Nanobody substitutions against Endoribonuclease YbeY

Target: Endoribonuclease YbeY from Bacteria, sequence: MVSTPVLRKKTEQILNALGCNHHEISIVIMDDLQIKELNHSFRGIDRPTNVLSFPMQEGEFSDITPGLLGDVVISAQTAAREAQEAGITLDERMSQLLIHGILHLVGFDHETSKADADDMETKSCELLRLVEPNPDLAAF
Binder: a nanobody, starting sequence: EVQLVESGGGLVQAGESLRLSCAASGSVFIYFGVGWYRQPPGKQREGVAAIRLLLSINYAESVKGRFAISKANAKNTVYLQMNSLRPEDTAVYYCKVSRLEKHYWGQGTQVTVSS

A model of the two together, with the target as the first chain:
């Protein structure tokens, strides 16, 4: 089971490292059925996924919450399966997914070019080393 | 296309409560962000409260602890419970719903709080 205080502390460390220490994010932990519903509604994909990011967009409710970067939604069920398959702890997998989700909120992307993907991977590794002691963890 | 109709406004005394309702039609409401805005006399429209995604609720500082936004998806309705009303809460209150780049506004309902 993922500890909320630990996840909050890691989030603060990540945001500080990104120069976003005066910003907030919303982290939502769901099961596979719940995240499948979101994935279908917002991406058109009718299956669970490990993490979804919903950046705060101009014209949405950003004027009510000017410091909120957006939401990161993680399936605990998918994270646990992926952790077991990779031979890492659930906390380690949650850190990987959290970093991946946060980087999408702040504008990184791994699907538009190789240079963008390399930038995101490099930053992912940097951030992962801040919040996890295991030096052998790969990014996402 | 989404159409929004607000109701529940009126004249009340300072310290009293009102509950605003916003009924939506024409779309699957559960997947929309929902919010309330208000326009005080002679001022620009300002944000009051919003629900992003399923559970992400946010309030303007001036209403935290006094106002509560909620969403009844089965009724395609969003509510704003306004407690401990003050004269500065006097405004036309607007419902807004949003998905991606699509934004929809209601017609507004007047709330007047006398001292």
């Amino acid at each position: 089971m993922v500890s909320t205080p630990v996840l909050r502390k890691k989030t603060e460390q990540i945001l500080n490292a990104l120069g976003c220490n005066h910003h907030e994010i919303s982290i939502v932990i769901m099961d596979d059925l719940q995240i499948k519903e979101l994935n279908h509604s917002f991406r058109g994909i009718d299956r669970p996924t490990n993490v979804l990011s919903f950046p705060m967009q101009e014209g949405e409710f950003s004027d009510i919450t000017p410091g909120l970067l957006g939401d990161v939604v993680i399936s605990a069920q998918t994270a646990a399966r992926e952790a077991q398959e990779a031979g890492i702890t659930l906390d380690e997998r949650m850190s990987q997914l959290l970093i991946h989700g946060i980087l999408h909120l702040v504008g990184f992307d791994h699907e538009t070019s190789k240079a963008d993907a390399d930038d995101m991977e490099t930053k992912s590794c940097e951030l992962l080393r801040l919040v996890e002691p295991n030096p052998d963890l790969a990014a996402f | 296309e989404v159409q929004l109709v607000e109701s529940g406004g009126g004249l009340v005394q300072a310290g009293e409560s009102l509950r605003l309702s916003c009924a939506a039609s024409g779309s699957v409401f559960i997947y929309f962000g929902v919010g309330w805005y208000r326009q005080p006399p002679g001022k620009q429209r300002e944000g009051v409260a919003a629900i992003r995604l399923l559970l992400s609720i946010n309030y303007a500082e001036s209403v935290k602890g006094r106002f509560a936004i909620s969403k009844a998806n089965a009724k395609n309705t969003v509510y704003l419970q306004m407690n401990s009303l003050r004269p500065e809460d006097t405004a036309v209150y607007y419902c807004k719903v949003s998905r991606l780049e699509k934004h929809y506004w209601g017609q507004g309902t007047q709330v007047t709080v006398s001292s």

Structures and outcomes here are computed, not measured: each binding change reflects how a structure prediction model rated the interface of that variant. Residues are numbered sequentially along each chain.

Trial 1. If I had to sum up Lys96Asn/Ser98Tyr/Leu100Ile in a word, it'd be neutral, as predicted against the starting design, which remained the current lead. All three positions are in CDR3. The starting design had no confident modelled pose, so there were no earlier contacts to compare. In the variant, Asn96 packed against target Phe61 and Tyr98 against target Gly59, Glu60 and Phe61, while Ile100 had no steady contact. The contacts don't explain why this brought no gain.

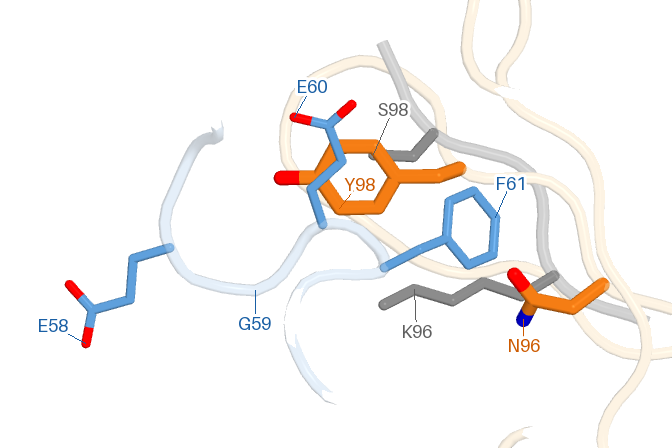
Close-up of Ser98Tyr and Lys96Asn near target Glu58, Gly59, Glu60 and Phe61, with the old side chains gray, the new ones orange and the target's residues blue. Dashes in these pictures mark polar contacts in a single prediction; only those that persist from model to model count as bonds in the text.

Trial 2. Variant Val34Met/Asn58Gln behaved as an improved binder in the predictions and became the current lead. Met34, in CDR1, made only marginal contact with target Phe61. Gln58, in CDR2, did much more: its side chain hydrogen-bonded to the backbone of target Phe61 and to target Thr65, and it packed on target Ile64, Thr65 and Leu68. Gln is longer than Asn and keeps the amide, which may have helped it reach these partners. The two substitutions were not tested apart.

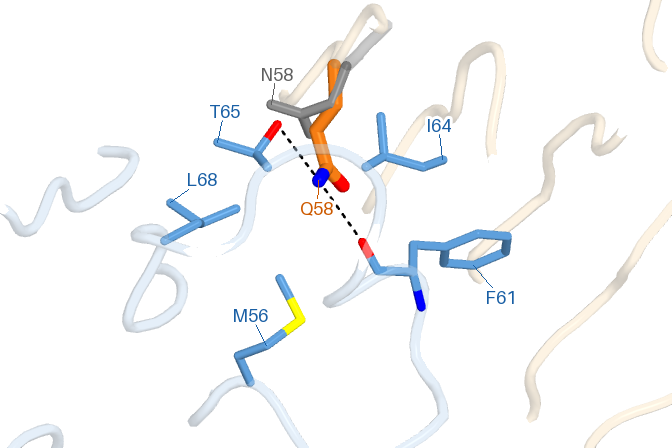
Close-up of Asn58Gln near target Met56, Phe61, Ile64, Thr65 and Leu68.

Trial 3. What was modeled here was Arg52Tyr/Leu54Gln/His103Arg, and it appeared to impair binding to the target, so the current lead stayed. In the lead, Arg52 (CDR2) formed salt bridges with target Glu60 and Asp71, hydrogen-bonded to the backbone of target Phe54 and packed on Met56. Leu54 (CDR2) packed on target Met30, and His103 (CDR3) packed on target Gly59 and hydrogen-bonded to its backbone. The variant had no confident pose. Tyr lacks the positive charge of Arg, a likely part of the loss.

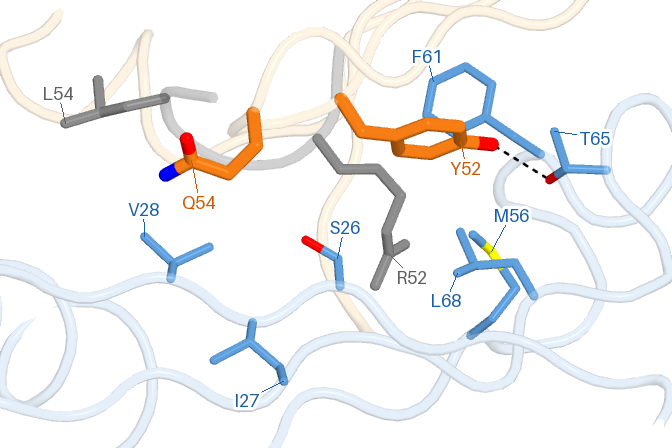
Close-up of Arg52Tyr and Leu54Gln near target Ser26, Ile27, Val28, Met56, Phe61, Thr65 and Leu68.

Trial 4. Entry type: variant. Change: Leu53Phe/Leu54Val/Ser56Thr, all in CDR2. Predicted verdict: stabilizing for binding, and the new current lead. Residue 53 had packed on target Phe54 and Asp71; as Phe it packed on target Phe42 and Phe54. Residue 54 moved from target Met30 to Leu38, Phe54, Asp71 and Val73. Thr56 kept the hydrogen bonds of Ser56 to target Ser26 and Asp71 and added packing on Ser26. Arg52 lost its salt bridge with target Glu60 and its hydrogen bond to the Phe54 backbone, yet the prediction improved. An aromatic ring at 53 plausibly suits the two target Phe residues, though no single substitution can take the credit.

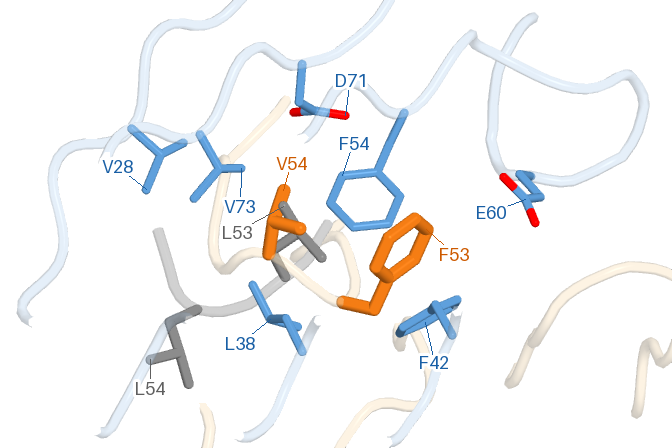
Close-up of Leu53Phe and Leu54Val near target Val28, Leu38, Phe42, Phe54, Glu60, Asp71 and Val73.

Trial 5. Now, when it came to Arg52Asn/His103Asn, predicted binding to the target got far worse, and the current lead stayed. Arg52 had packed on target Met56 and formed a salt bridge with Asp71; Asn52 kept only a hydrogen bond to Asp71. His103 had packed on target Gly59 and hydrogen-bonded to its backbone, while Asn103 made only slight contact there. Elsewhere, Ser98 gained packing on target Glu60 and Arg99 lost its hydrogen bond to target Ser41. Asn is shorter than Arg and uncharged, which probably weakened the hold on Asp71.

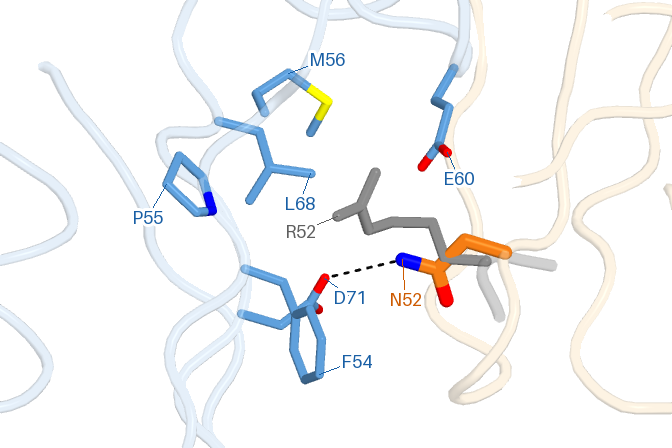
Close-up of Arg52Asn near target Phe54, Pro55, Met56, Glu60, Leu68 and Asp71.

Trial 6. Arg52Asn/Val54Tyr/Tyr59Ala in the binder: likely a far poorer binder than the current lead, which was kept. All three positions are in CDR2. Asn52 again swapped the salt bridge with target Asp71 for a hydrogen bond. Val54 had packed on target Leu38, Phe54, Asp71 and Val73; Tyr54 instead packed on Val28 and Met30 and hydrogen-bonded to Gln34. Ala59 lost marginal contacts with target Ile64 and Thr65. Phe53 also left target Phe42, and Thr56 lost its hydrogen bond to Asp71. Tyr is much bulkier than Val, which may be why the loop shifted.

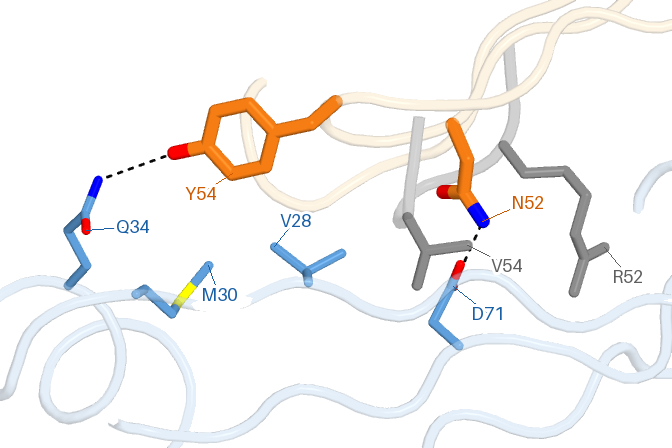
Close-up of Val54Tyr and Arg52Asn near target Val28, Met30, Gln34 and Asp71, with the old binder laid onto the new pose.

Trial 7. If I had to sum up Phe29Tyr/Leu100Phe in a word, it'd be neutral, at least as predicted, and the current lead stayed. Phe29 (CDR1) had only brushed target Ser41, and Tyr29 lost even that. In CDR3, Phe100 kept what Leu100 had: packing on target Phe42 and a hydrogen bond from its own backbone to Glu60. Both side chains are hydrophobic, which may be why the exchange was tolerated.

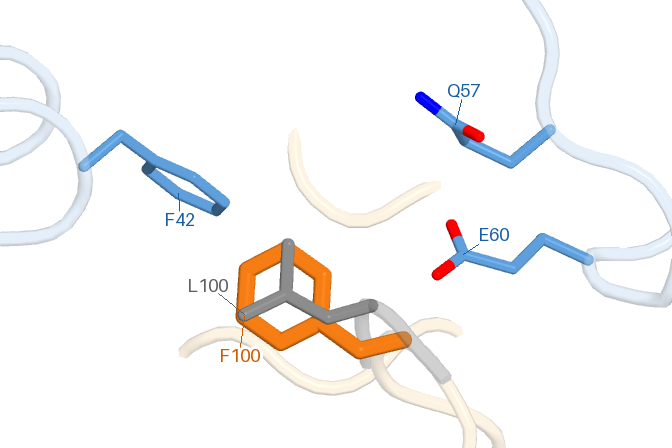
Close-up of Leu100Phe near target Phe42, Gln57 and Glu60.

Trial 8. Variant Gly33Leu/Gly35Lys/Leu100Met behaved as a badly compromised binder in the predictions, and the current lead stayed. Gly33 and Gly35, in CDR1, had touched target Phe61 lightly, and Leu100 had packed on target Phe42. The variant had no confident pose. Adding large side chains where there had been none is a plausible cause, but the trial cannot separate the three.

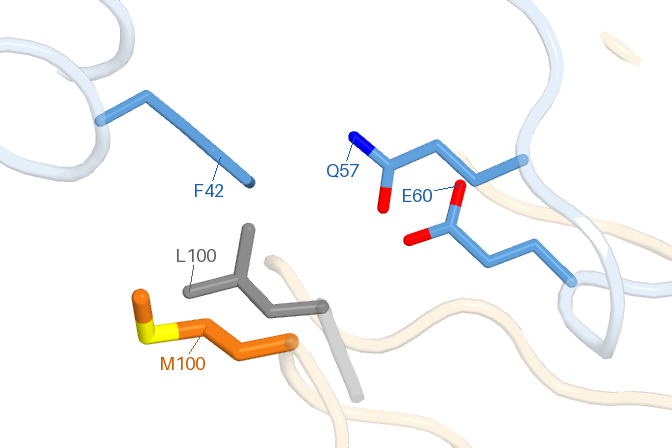
Close-up of Leu100Met near target Phe42, Gln57 and Glu60, with the variant laid onto the earlier design's pose.

Trial 9. What was modeled here was Tyr31Ile/Lys96Phe, and it appeared to impair binding to the target severely; the current lead stayed. Tyr31 (CDR1) had hydrogen-bonded to target Glu37 and packed on Glu37 and Leu38. Lys96 (CDR3) had hydrogen-bonded to the backbone of target Gly59 and packed on Phe61. No confident pose remained. Neither new side chain can form a hydrogen bond, a likely contributor.

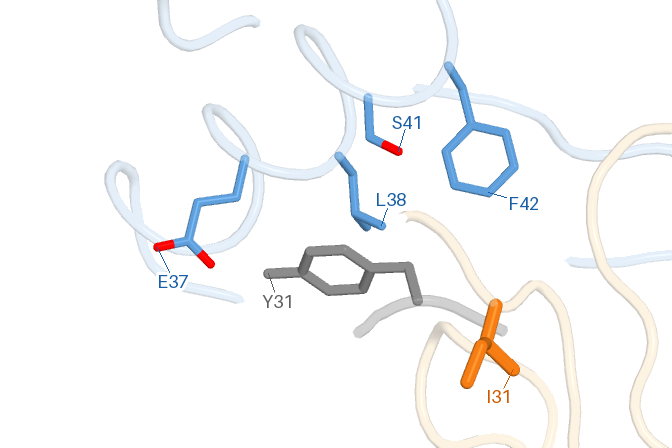
Close-up of Tyr31Ile near target Glu37, Leu38, Ser41 and Phe42, with the variant laid onto the earlier design's pose.

Trial 10. Entry type: variant. Change: Gly35Ala/Val54Leu/Tyr59Asp. Predicted verdict: strongly destabilizing for binding, with the current lead kept. Ala35 packed on target Phe61, which Gly35 had only grazed. Leu54 kept target Leu38 and Asp71 and gained Val28, but lost Phe54 and Val73. Asp59 kept the same faint contacts with target Ile64 and Thr65. Arg52 regained a salt bridge with target Glu60, while the backbone of Leu100 lost its hydrogen bond to that residue. Such mixed changes don't account for so large a drop.

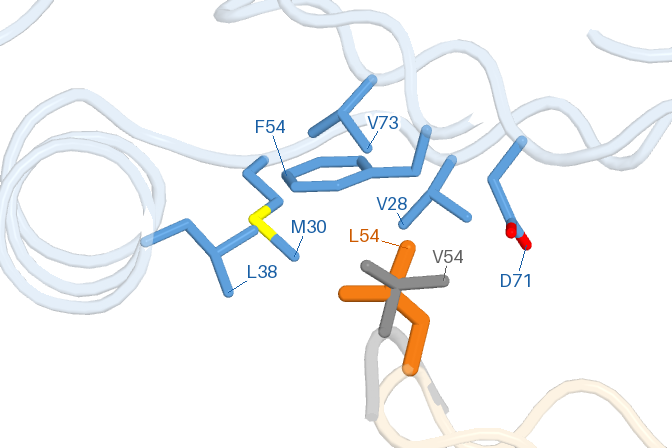
Close-up of Val54Leu near target Val28, Met30, Leu38, Phe54, Asp71 and Val73.

Trial 11. Now, when it came to Ala50Tyr/Ser98Pro, predicted binding to the target got far worse, and the current lead stayed. Ala50 (CDR2) and Ser98 (CDR3) had both packed on target Phe61; the variant had no confident pose. Tyr is far larger than Ala and may not have fitted beside Phe61, though Pro98 could equally be responsible.

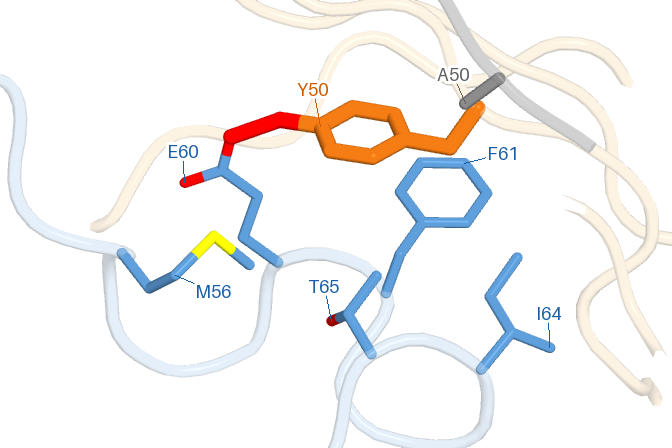
Close-up of Ala50Tyr near target Met56, Glu60, Phe61, Ile64 and Thr65.

Trial 12. Arg52Glu/Ser98Gly in the binder: likely a far poorer binder than the current lead, which was kept. Arg52 had held target Asp71 through a salt bridge and packed on Met56, and Ser98 had packed on target Phe61. The variant had no confident pose. Glu52 would put a negative charge where Arg had paired with Asp71, so repulsion is a reasonable inference.

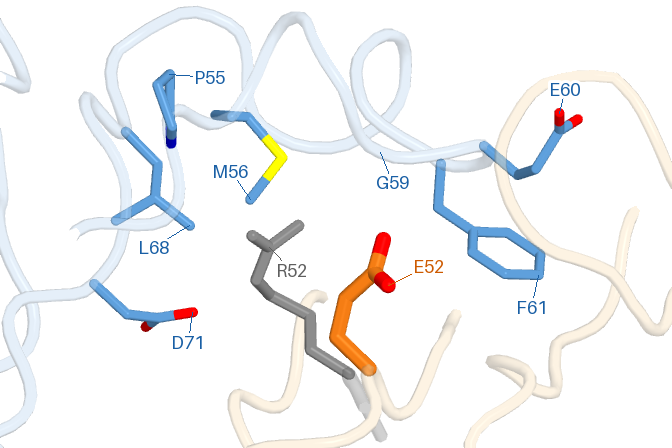
Close-up of Arg52Glu near target Pro55, Met56, Gly59, Glu60, Phe61, Leu68 and Asp71.

Trial 13. If I had to sum up Leu55Gly/Ser98Ala in a word, it'd be better, as predicted, and it became the current lead. Residue 55 (CDR2) had no steady target contact before or after. Ala98 kept the packing of Ser98 on target Phe61 and added Glu60, and Tyr31 gained packing on target Ser41. Small, nonpolar Ala may suit the side of Phe61, but the share due to Leu55Gly is unknown.

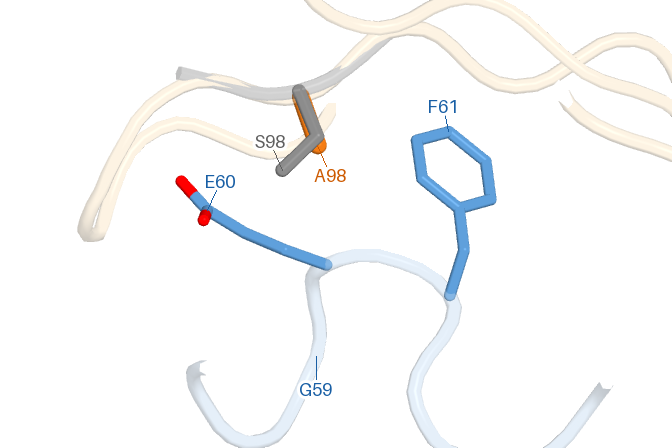
Close-up of Ser98Ala near target Gly59, Glu60 and Phe61.

Trial 14. Variant Phe53Leu/Thr56Ile behaved as a badly compromised binder in the predictions, and the current lead stayed. Phe53 had packed on target Leu38, Phe42 and Phe54; Leu53 kept only Leu38. Ile56 packed on target Ser26 and Val28 but lost the hydrogen bonds of Thr56 to Ser26 and Asp71, as expected without a hydroxyl. Arg99 also lost its hydrogen bond to target Ser41.

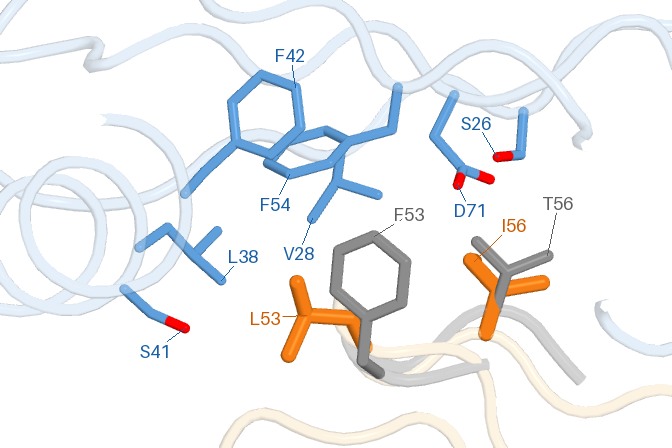
Close-up of Thr56Ile and Phe53Leu near target Ser26, Val28, Leu38, Ser41, Phe42, Phe54 and Asp71.

Trial 15. What was modeled here was Phe32Thr/Arg52Asn/His103Asn, and it appeared to impair binding to the target severely; the current lead stayed. Phe32 (CDR1) had no steady target contact, Arg52 had its salt bridge with target Asp71 and packing on Met56 and Asp71, and His103 packed on Gly59. The variant had no confident pose. Loss of the charge at 52 is again a likely factor.

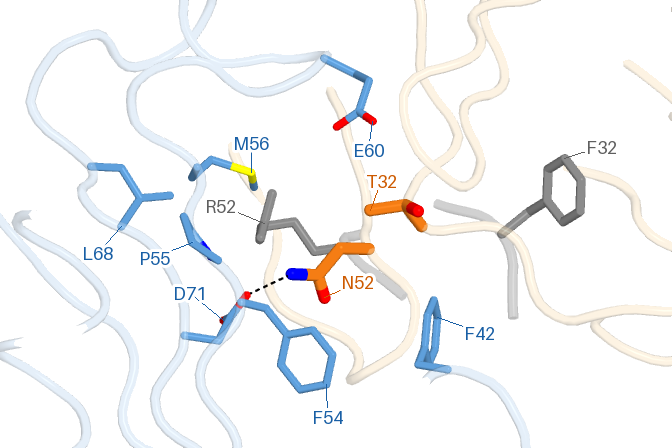
Close-up of Arg52Asn and Phe32Thr near target Phe42, Phe54, Pro55, Met56, Glu60, Leu68 and Asp71.

Trial 16. Entry type: variant. Change: Phe53Trp/Lys96Thr. Predicted verdict: strongly destabilizing for binding, with the current lead kept. Trp53 still packed on target Phe42 and Phe54 but lost Leu38. Thr96 still packed on target Phe61 but lost the hydrogen bond of Lys96 to the Gly59 backbone, perhaps because Thr is shorter. Ala98 lost its packing on target Glu60, and Arg99 its hydrogen bond to Ser41.

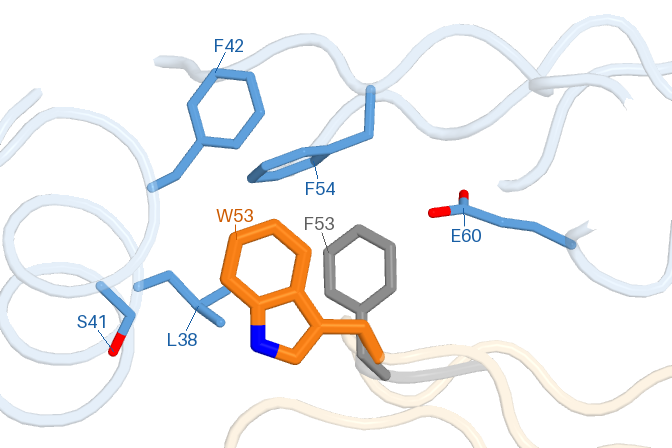
Close-up of Phe53Trp near target Leu38, Ser41, Phe42, Phe54 and Glu60.

The best design overall was the lead from trial 13, carrying Val34Met, Leu53Phe, Leu54Val, Leu55Gly, Ser56Thr, Asn58Gln and Ser98Ala. It was predicted to be far better than the starting design, with moderate confidence in its interface.

Final sequence: EVQLVESGGGLVQAGESLRLSCAASGSVFIYFGMGWYRQPPGKQREGVAAIRFVGTIQYAESVKGRFAISKANAKNTVYLQMNSLRPEDTAVYYCKVARLEKHYWGQGTQVTVSS

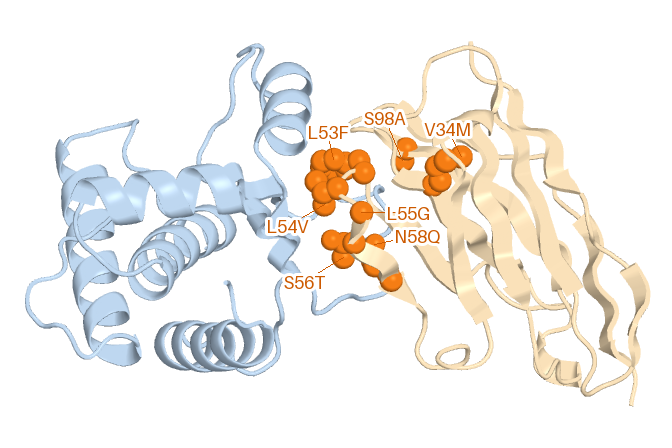
The whole final complex, with the target pale blue, the binder pale orange and the side chains that differ from the start shown as orange spheres.

What this target wants from a binder

The predictions favor a CDR2 that carries much of the interface. Position 52 wants the positive charge of Arg, facing target Asp71: Tyr, Asn and Glu all came with losses, though always alongside other substitutions. Position 53 favors Phe against target Leu38, Phe42 and Phe54, with both Leu and Trp doing worse in company. Position 54 favors compact, hydrophobic Val; Tyr and Leu appeared in much poorer variants. Position 56 wants a hydroxyl for target Ser26 and Asp71, and position 58 a Gln reaching Phe61, Thr65 and their neighbors.

Around target Phe61, small side chains are favored at 50 and 98, and Lys at 96, which also holds the Gly59 backbone. In CDR1, Tyr31 is best kept. Position 100 tolerated Phe in place of Leu. The things to avoid are a lost or reversed charge at 52, bulk at 50, and greasy replacements for residues that hydrogen-bond. Because nearly every trial combined substitutions, these preferences are best treated as leads to test one at a time.